The target is the ribonuclease E inhibitor RraB from Micromonospora, possibly a single domain of it: MEQPMGLFSMFTRRRRDDEPVDLDERSPSLGVRYRDLLLMNEIAKRAADLSQPRHVVFYLDAPSEDIGRLIAAEAGTHGFEAGVREPLPEYPGSWTVVCETHTVLTPEFVRDSVDLFEALAERHHADYDGWEAAV

The starting binder is a nanobody (VHH) of 121 residues: QVQLQESGGGLVQAGGSLRLSCAASRSNFRIFLANWYRQPPGMQRELVATILGARRTEYADSVKGRFTISRDRARNTVYLQMNSLKPEDTGVYYCNAILVDPETDILNDYWGQGTQVTVSS

Structure prediction before any mutation:
């Protein structure tokens, strides 16, 4: 089994220098969206040791509390601790679904989790709002 | 050539508030990650606040509870809300961000030219 490559080496020089890249496109070798690889790279610059588990959070915005609870329940079946928060004053009518886990941050985990949450958002007419991890 | 542009600095009395803004000079360059630094007179530049990911923020101990970094994705703008300002907060404030060129996919760190904040006692 191959060891995971470093984030910087996984990102570098897979494309011609003059070719634009849509940040929503996926790396051919990893299947991860380029914007997620960029975030992983920035975390790697700040983190002391990526091989250790860390707190990871995924956010969605749901059109109602009931829809948010359905999303949270489904996230729970995938090993996340998930809950629904009341709308922020800036976004009335938008219920935040917070999906948390403690795990090693790998390209495979990020790809599979983003795919899961984008699919959940699409099915429930919610918005996927990105992720973060502790450094 | 694209640049980051800070605004919102100025002279304010201690206890007052200011809101700094940071935007790319070309609106199609997306701000991906952002920091605010400050350089007090005669001192080294120091990190004040950072956005790392969707909603994670981190602050220098000296500004926790008084400063808030935020991002408006629709306006592609990063803010620093500075409350309860002290004379010690005086300095030049710099925005630093990763920008993505939508045509070339080149990622670079960019710095603004800075905006002066002066807090009088």
């Amino acid at each position: 089994m191959e060891q995971p490559m470093g984030l910087f080496s996984m990102f570098t020089r897979r494309r011609r220098d003059d070719e634009p890249v849509d940040l929503d496109e996926r790396s051919p070798s990893l299947g991860v969206r380029y914007r997620d690889l960029l975030l992983m790279n920035e975390i790697a610059k700040r983190a002391a040791d990526l091989s250790q588990p860390r707190h990871v959070v995924f956010y969605l915005d749901a059109p109602s509390e009931d829809i948010g609870r359905l999303i949270a329940a489904e996230a729970g079946t995938h090993g996340f601790e998930a809950g629904v928060r009341e709308p922020l004053p800036e976004y009335p009518g938008s219920w935040t679904v917070v999906c948390e886990t403690h795990t090693v941050l790998t390209p495979e985990f990020v790809r599979d989790s983003v795919d899961l949450f984008e699919a959940l958002a699409e099915r429930h007419h919610a918005d996927y709002d990105g992720w973060e991890a502790a450094v | 050539q694209v640049q980051l542009q800070e605004s919102g600095g100025g002279l304010v009395q201690a206890g007052g508030s200011l809101r700094l803004s940071c935007a790319a000079s070309r609106s199609n360059f997306r701000i991906f990650l952002a920091n605010w630094y400050r350089q007090p007179p005669g001192m080294q530049r120091e990190l004040v606040a950072t956005i790392l990911g969707a909603r994670r923020t981190e602050y220098a101990d000296s500004v926790k509870g008084r400063f808030t970094i935020s991002r408006d994705r629709a306006r592609n703008t990063v803010y620093l809300q500075m409350n309860s300002l002290k004379p010690e907060d005086t300095g030049v404030y710099y925005c630093n961000a990763i920008l993505v060129d939508p045509e070339t996919d080149i990622l670079n760190d960019y710095w603004g030219q800075g905006t002066q904040v002066t807090v009088s006692s």

The site on the target includes a helical stretch from Arg35 to Arg46, strand residues including Tyr59, Asp61 and Asp129 to Ala133, and the C-terminal tip. It also takes in two N-terminal loop segments, the largely nonpolar Pro4 to Phe8 and the acidic Asp17 to Asp24.

Every structure and binding outcome here is computed, and none is measured. Mutations are always in the binder, whose numbering runs sequentially along the chain and follows no antibody scheme. The starting nanobody, which cannot be placed on the target with confidence, is the first running best.

## Variant 1: positions 54 and 105

Ala54 to Arg in CDR2 is paired with Asp105 to Gly in CDR3. Neither original residue has contacts that can be assigned. The pair is evaluated for its effect on binding, and the predicted call is unfavorable. The variant makes the binder more positive and probably loosens CDR3, but its placement is also uncertain, and the two effects cannot be separated.

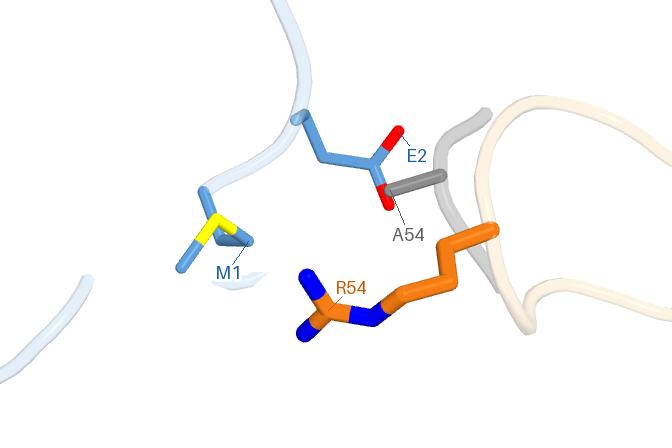
Ala54 to Arg near target Met1 and Glu2, with the old binder laid onto the new pose, the old side chain in gray, the new one in orange and target residues in blue. Throughout, dashed lines are the polar contacts of just the one model drawn; the description keeps to bonds found in a majority of the models.

## Variant 2: positions 32 and 33

Phe32 to Val and Leu33 to Tyr change neighboring hydrophobic residues in CDR1, neither with known partners. With both applied, binding to the target is predicted to be reduced. One side chain shrinks while the next grows and gains a hydroxyl, but there is no dependable pose to show which change matters.

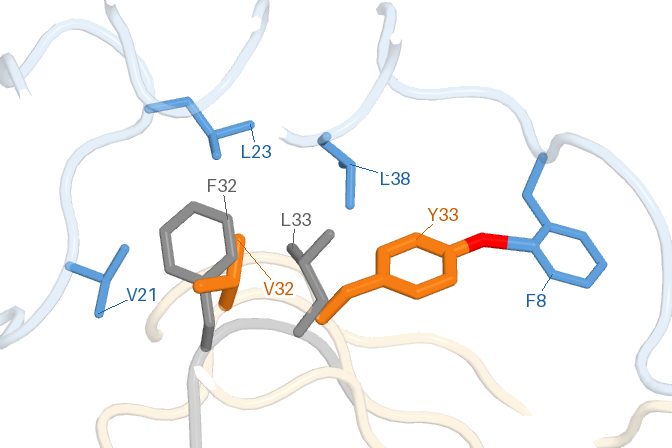
Phe32 to Val and Leu33 to Tyr near target Phe8, Val21, Leu23 and Leu38, with the old binder laid onto the new pose.

## Variant 3: position 53

Gly53 to Leu adds a branched side chain to CDR2, at a position with no established contacts. Against the target, this variant performs worse than the running best in the prediction. Its binding geometry remains unresolved. Glycine permits backbone angles that leucine disfavors, so the loop may lose a shape it needs.

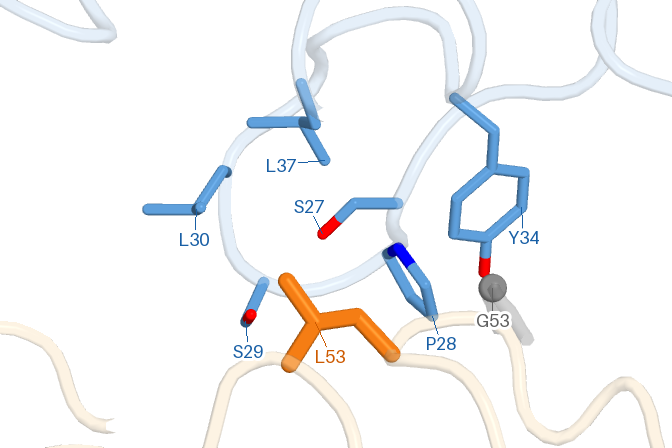
Gly53 to Leu near target Ser27 to Leu30, Tyr34 and Leu37, with the old binder laid onto the new pose.

## Variant 4: position 108

Asn108 to Thr exchanges one small polar residue for another in CDR3, where the partners are still unknown. Following the mutation, the modelled complex is about equally stable. Neither version settles into a reliable pose, so the tie says little about this position. The starting sequence stays the running best.

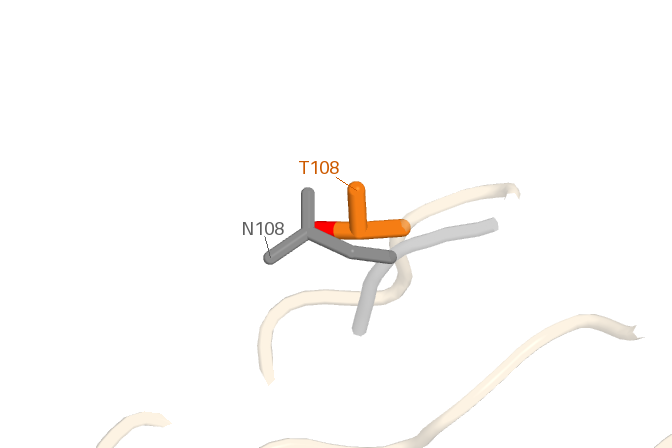
Asn108 to Thr, with no target residue close enough to be drawn.

## Variant 5: position 105

Asp105 to Ser removes a negative charge from CDR3, at a residue with no defined contacts. With this mutation, the complex seems more tightly bound in the model, and Ser105 is carried forward.

A credible pose now emerges, with Ser105 against target Asp22. An aspartate would probably be repelled by this acidic loop, whereas serine is neutral and can donate a hydrogen bond. Glycine also removed the charge in variant 1, but it lacks the hydroxyl and came with a second mutation.

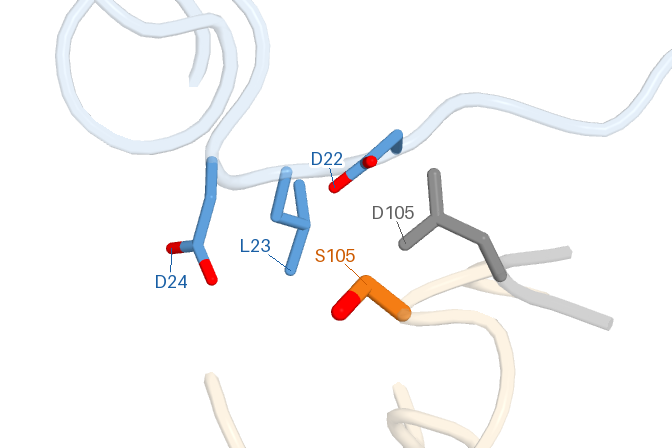
Asp105 to Ser beside target Asp22, Leu23 and Asp24, with the old binder laid onto the new pose.

## Variant 6: positions 53 and 98

Gly53 to Gln is combined with Ile98 to Ala. Gly53 only grazes target Leu39, Trp131 and Glu132, while Ile98 in CDR3 rests on target Leu38. This binder is predicted to hold the target far more loosely, and its placement becomes uncertain.

Glutamine may crowd a tight spot or distort CDR2, consistent with the earlier leucine result, and alanine may leave a hydrophobic gap. Either or both could be responsible.

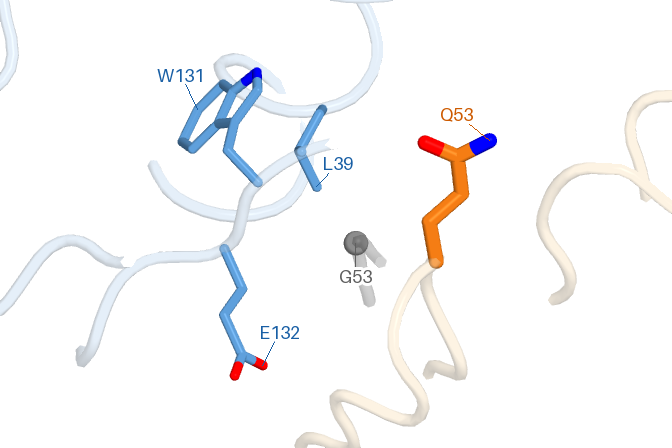
Gly53 to Gln beside target Leu39, Trp131 and Glu132.

## Variant 7: position 56

Arg56 to Gln alters a CDR2 residue that lies along target Glu132, Ala133 and Ala134. Its backbone hydrogen bonds to Glu132, and it also bonds to the backbone of Ala133. The computed call on binding is unfavorable, with no trustworthy pose. Glutamine could in principle keep the main-chain bond, so the loss more likely reflects arginine's reach and positive charge near the target's acidic C-terminal end.

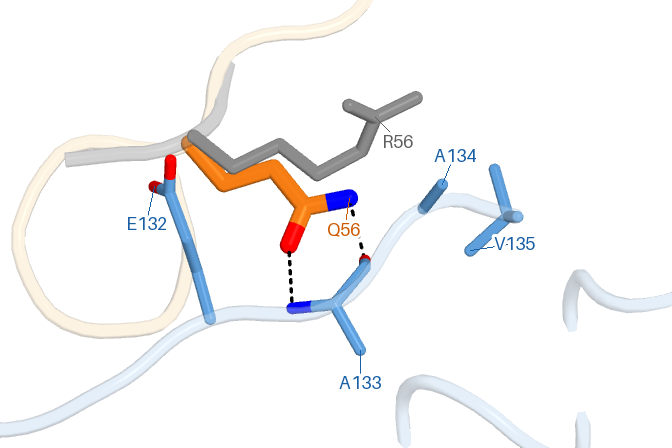
Arg56 to Gln beside target Glu132, Ala133, Ala134 and Val135.

## Variant 8: position 52

Leu52 to Tyr changes the CDR2 residue nestled against Leu39, Glu42, Ile43 and Arg46 of the target helix. With it applied, predicted binding is greatly reduced, and the nanobody no longer docks convincingly. Leucine appears well sized for a patch formed by hydrophobic residues and the nonpolar stems of charged ones. A longer, rigid ring with a polar tip probably cannot fit there.

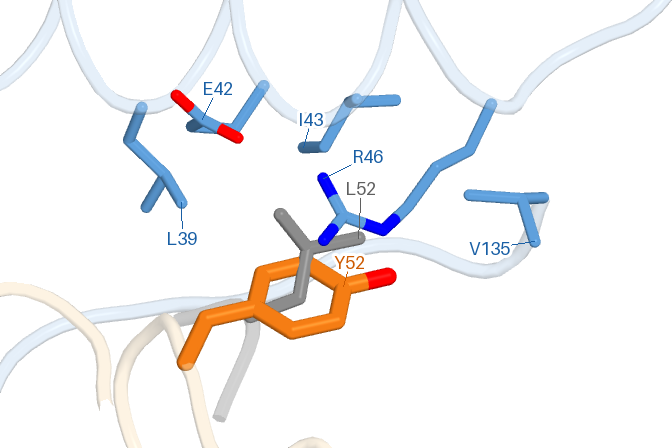
Leu52 to Tyr among target Leu39, Glu42, Ile43, Arg46 and Val135.

## Variant 9: position 55

Arg55 to Lys keeps a positive charge in CDR2. The arginine lies on target Tyr59, forms salt bridges with target Asp61 and Asp129, and hydrogen bonds through its backbone to target Glu132. In the model, the lysine variant performs far worse than the running best and has no well-defined pose.

Charge alone is apparently not enough. Arginine's broad, flat guanidinium group can span neighboring carboxylates and lie against an aromatic ring, which lysine's compact amine does less well.

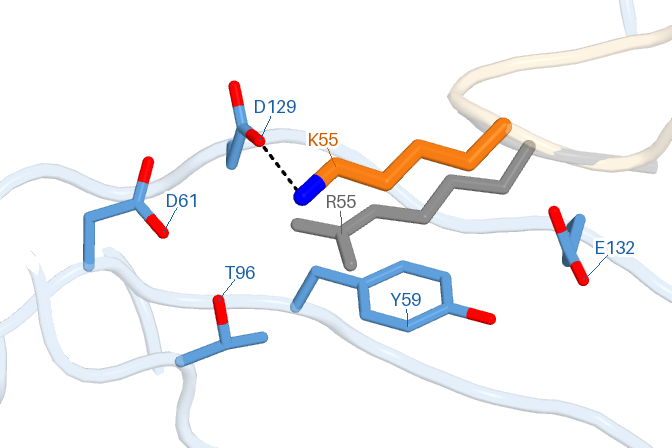
Arg55 to Lys among target Tyr59, Asp61, Thr96, Asp129 and Glu132.

## Variant 10: position 107

Leu107 to Met changes a CDR3 residue touching target Leu23 and Leu38. Following the mutation, the complex is predicted to be more stable, and this variant becomes the running best.

Met107 keeps target Leu23, gives up Leu38, reaches Phe8 and Val21, and forms a main-chain hydrogen bond with Val21. Elsewhere, binder Leu33 picks up target Leu38 and binder Thr50 hydrogen bonds to target Arg46, while binder Arg73 loses its salt bridge to target Asp129. Removing leucine's branching may let the CDR3 backbone settle against the target loop.

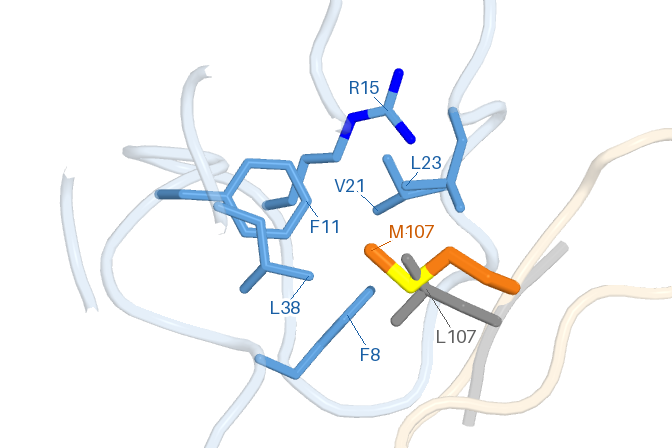
Leu107 to Met among target Phe8, Phe11, Arg15, Val21, Leu23 and Leu38.

## Variant 11: positions 102 and 106

Pro102 to Glu and Ile106 to Glu add negative charge to CDR3. Pro102 has no persistent target contact, while Ile106 lies across target Pro20, Val21 and Asp22. With the pair, the modelled complex seems more loosely bound.

Glu102 finds no steady partner, Glu106 retains only Pro20, and binder Leu33 slips off target Leu38. Lost packing, added charge near an acidic segment or the loss of proline's rigidity could each contribute.

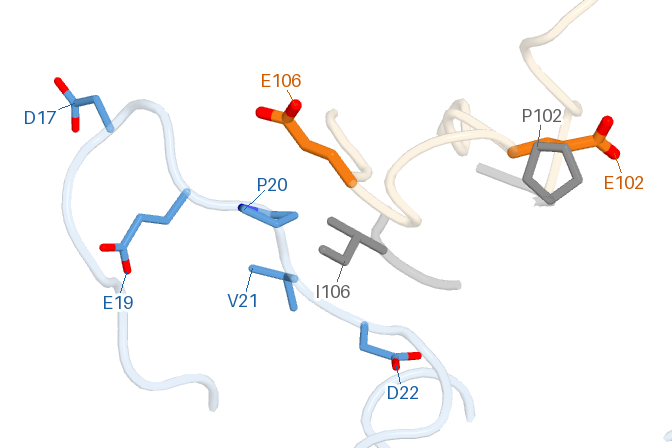
Ile106 to Glu and Pro102 to Glu, with target Asp17, Glu19, Pro20, Val21 and Asp22.

## Variant 12: positions 106 and 107

Ile106 to Glu is now paired with Met107 to Gly. Ile106 covers target Pro20 to Asp22, and Met107 touches target Phe8, Val21 and Leu23, with a main-chain bond to Val21. This binder is expected to bind the target much more tightly, and both mutations enter the running best.

Glu106 again touches only Pro20, and Gly107 keeps just the main-chain bond. Binder Leu33 gains target Leu7 and Leu39, and binder Ile98 gains target Phe8, although binder Phe32 leaves target Leu23. Removing the side chain at 107 may let these hydrophobic surfaces close together, which would make the backbone the useful part of this position. Neither mutation is tested alone, so the credit belongs to the pair. Glu106 is at least compatible with a better prediction, despite variant 11.

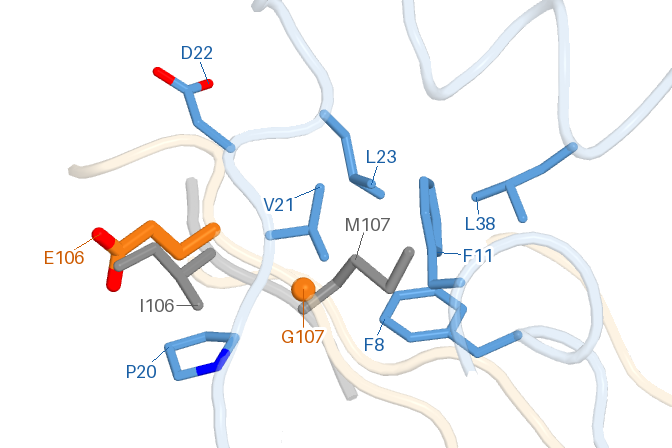
Met107 to Gly and Ile106 to Glu, with target Phe8, Phe11, Pro20 to Leu23 and Leu38.

## Variant 13: position 109

Asp109 to Val replaces a CDR3 residue that sits against target Gly6, Leu7 and Phe8 and hydrogen bonds to the backbone of the latter two. The predicted call on binding is neutral, and Asp109 stays.

Val109 touches only Leu7. Binder Phe32 gains target Leu38 and binder Arg45 gains target Met1. Meanwhile, binder Leu33 and Asn96 lose target Leu7, and binder Thr50 loses its packing against target Arg46. The new nonpolar contacts may offset the losses.

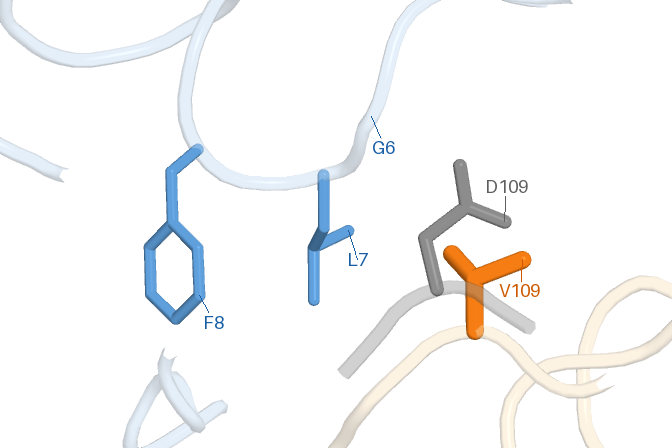
Asp109 to Val beside target Gly6, Leu7 and Phe8.

## Variant 14: position 32

Phe32 to Trp enlarges the CDR1 ring that leans on target Arg35. With it applied, binding is predicted to be roughly maintained, and the running best is unchanged.

Trp32 keeps Arg35 and adds target Leu23 and Leu38. However, binder Leu33 loses target Leu7, Ile98 loses target Leu38, and Asp109 loses its bond to the backbone of target Phe8. The larger ring seems to gain contacts at its neighbors' expense.

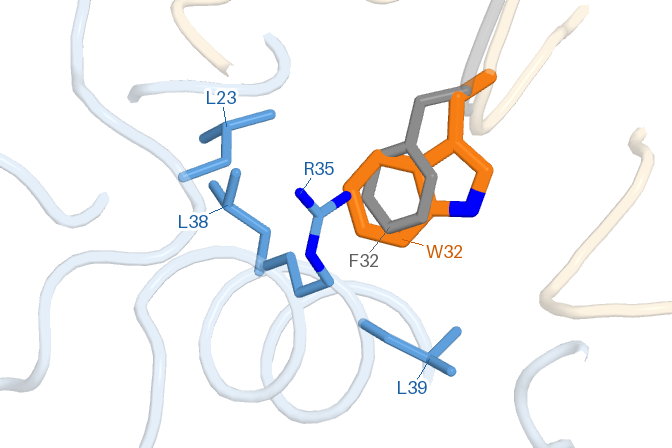
Phe32 to Trp among target Leu23, Arg35, Leu38 and Leu39.

## Variant 15: position 52

Leu52 to Arg puts a long, charged side chain where leucine meets target Leu39, Glu42, Ile43 and Arg46. The variant is computed to perform far worse than the running best, and it cannot be placed reliably. Target Glu42 might offer a salt bridge, but Arg46 brings a like charge and the rest of the patch is nonpolar. Together with the tyrosine result, this suggests a need for a compact hydrophobic residue.

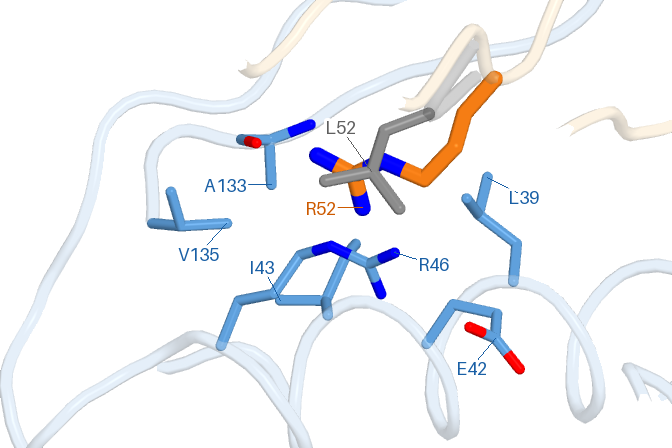
Leu52 to Arg near target Leu39, Glu42, Ile43, Arg46, Ala133 and Val135, with the variant laid onto the earlier design's pose.

## Variant 16: position 96

Asn96 to Phe changes a residue at the base of CDR3 that touches target Leu7. Following the mutation, the modelled complex is less stable.

Phe96 makes no lasting target contact. Binder Leu33 loses target Leu7 and Leu39, and binder Thr50 loses its hydrogen bond to target Arg46. The ring probably disturbs the surrounding fit, even though a nonpolar partner is close by.

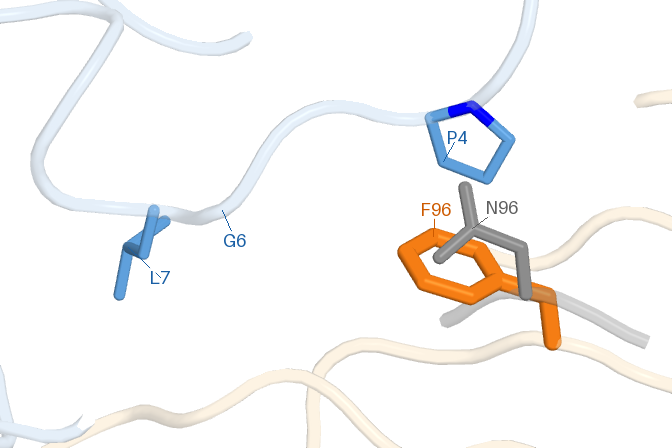
Asn96 to Phe near target Pro4, Gly6 and Leu7.

## Variant 17: position 100

Val100 to Tyr enlarges a CDR3 residue resting on target Leu23. With this mutation, the predicted complex seems more loosely bound. Tyr100 still touches only Leu23, while binder Asn108 loses target Phe8. The extra bulk finds no new partner and may shift the loop.

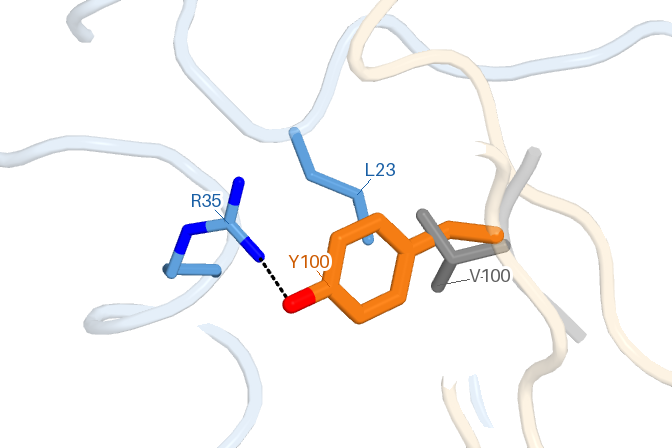
Val100 to Tyr near target Leu23 and Arg35.

## What the target wants

The best design overall is variant 12, which carries Asp105 to Ser, Ile106 to Glu and Leu107 to Gly. It has a confidently modelled interface and is predicted to bind far better than the start.

Its sequence is: QVQLQESGGGLVQAGGSLRLSCAASRSNFRIFLANWYRQPPGMQRELVATILGARRTEYADSVKGRFTISRDRARNTVYLQMNSLKPEDTGVYYCNAILVDPETSEGNDYWGQGTQVTVSS

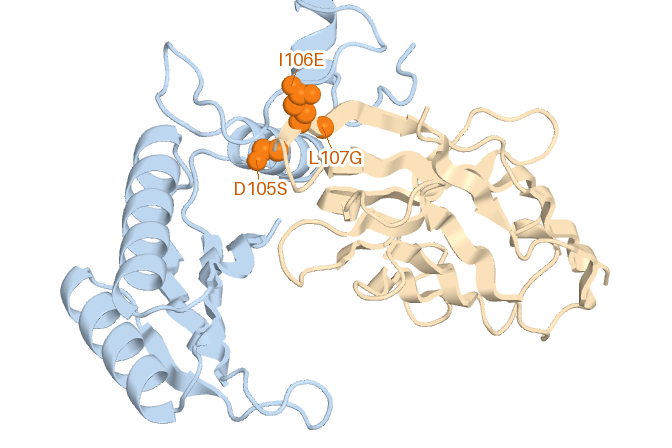
The whole final complex, with the target in pale blue, the binder in pale orange and the side chains that differ from the start as orange spheres.

In CDR2, the predictions favor a compact hydrophobic Leu52 against the target helix and Arg55 between target Asp61 and Asp129, despite the nearby positive charge of target Arg85. They also favor Arg56 along the target's C-terminal end and probably glycine at 53. Nearby, binder Ala54 pairs its backbone with target Trp131, and binder Asn35 and Thr50 hydrogen bond to target Arg46.

In CDR3, they favor a small, neutral Ser105, which in the final model hydrogen bonds to target Asp24 and the backbone of Leu23. They also favor Gly107, paired with Glu106, with its main chain bonded to target Val21. Binder Leu33, Ile98 and Val100 supply aliphatic packing to the cluster of target Leu7, Phe8, Leu23, Leu38 and Leu39. Positions 32 and 109 look more forgiving, accepting Trp and Val respectively without a predicted gain.

The predictions argue against aspartate at 105, large polar or charged residues at 52, lysine at 55, glutamine at 56 and aromatic rings at 96 or 100. Across this site, they favor side chains that leave room for neighboring contacts and backbone pairing over those that simply add bulk.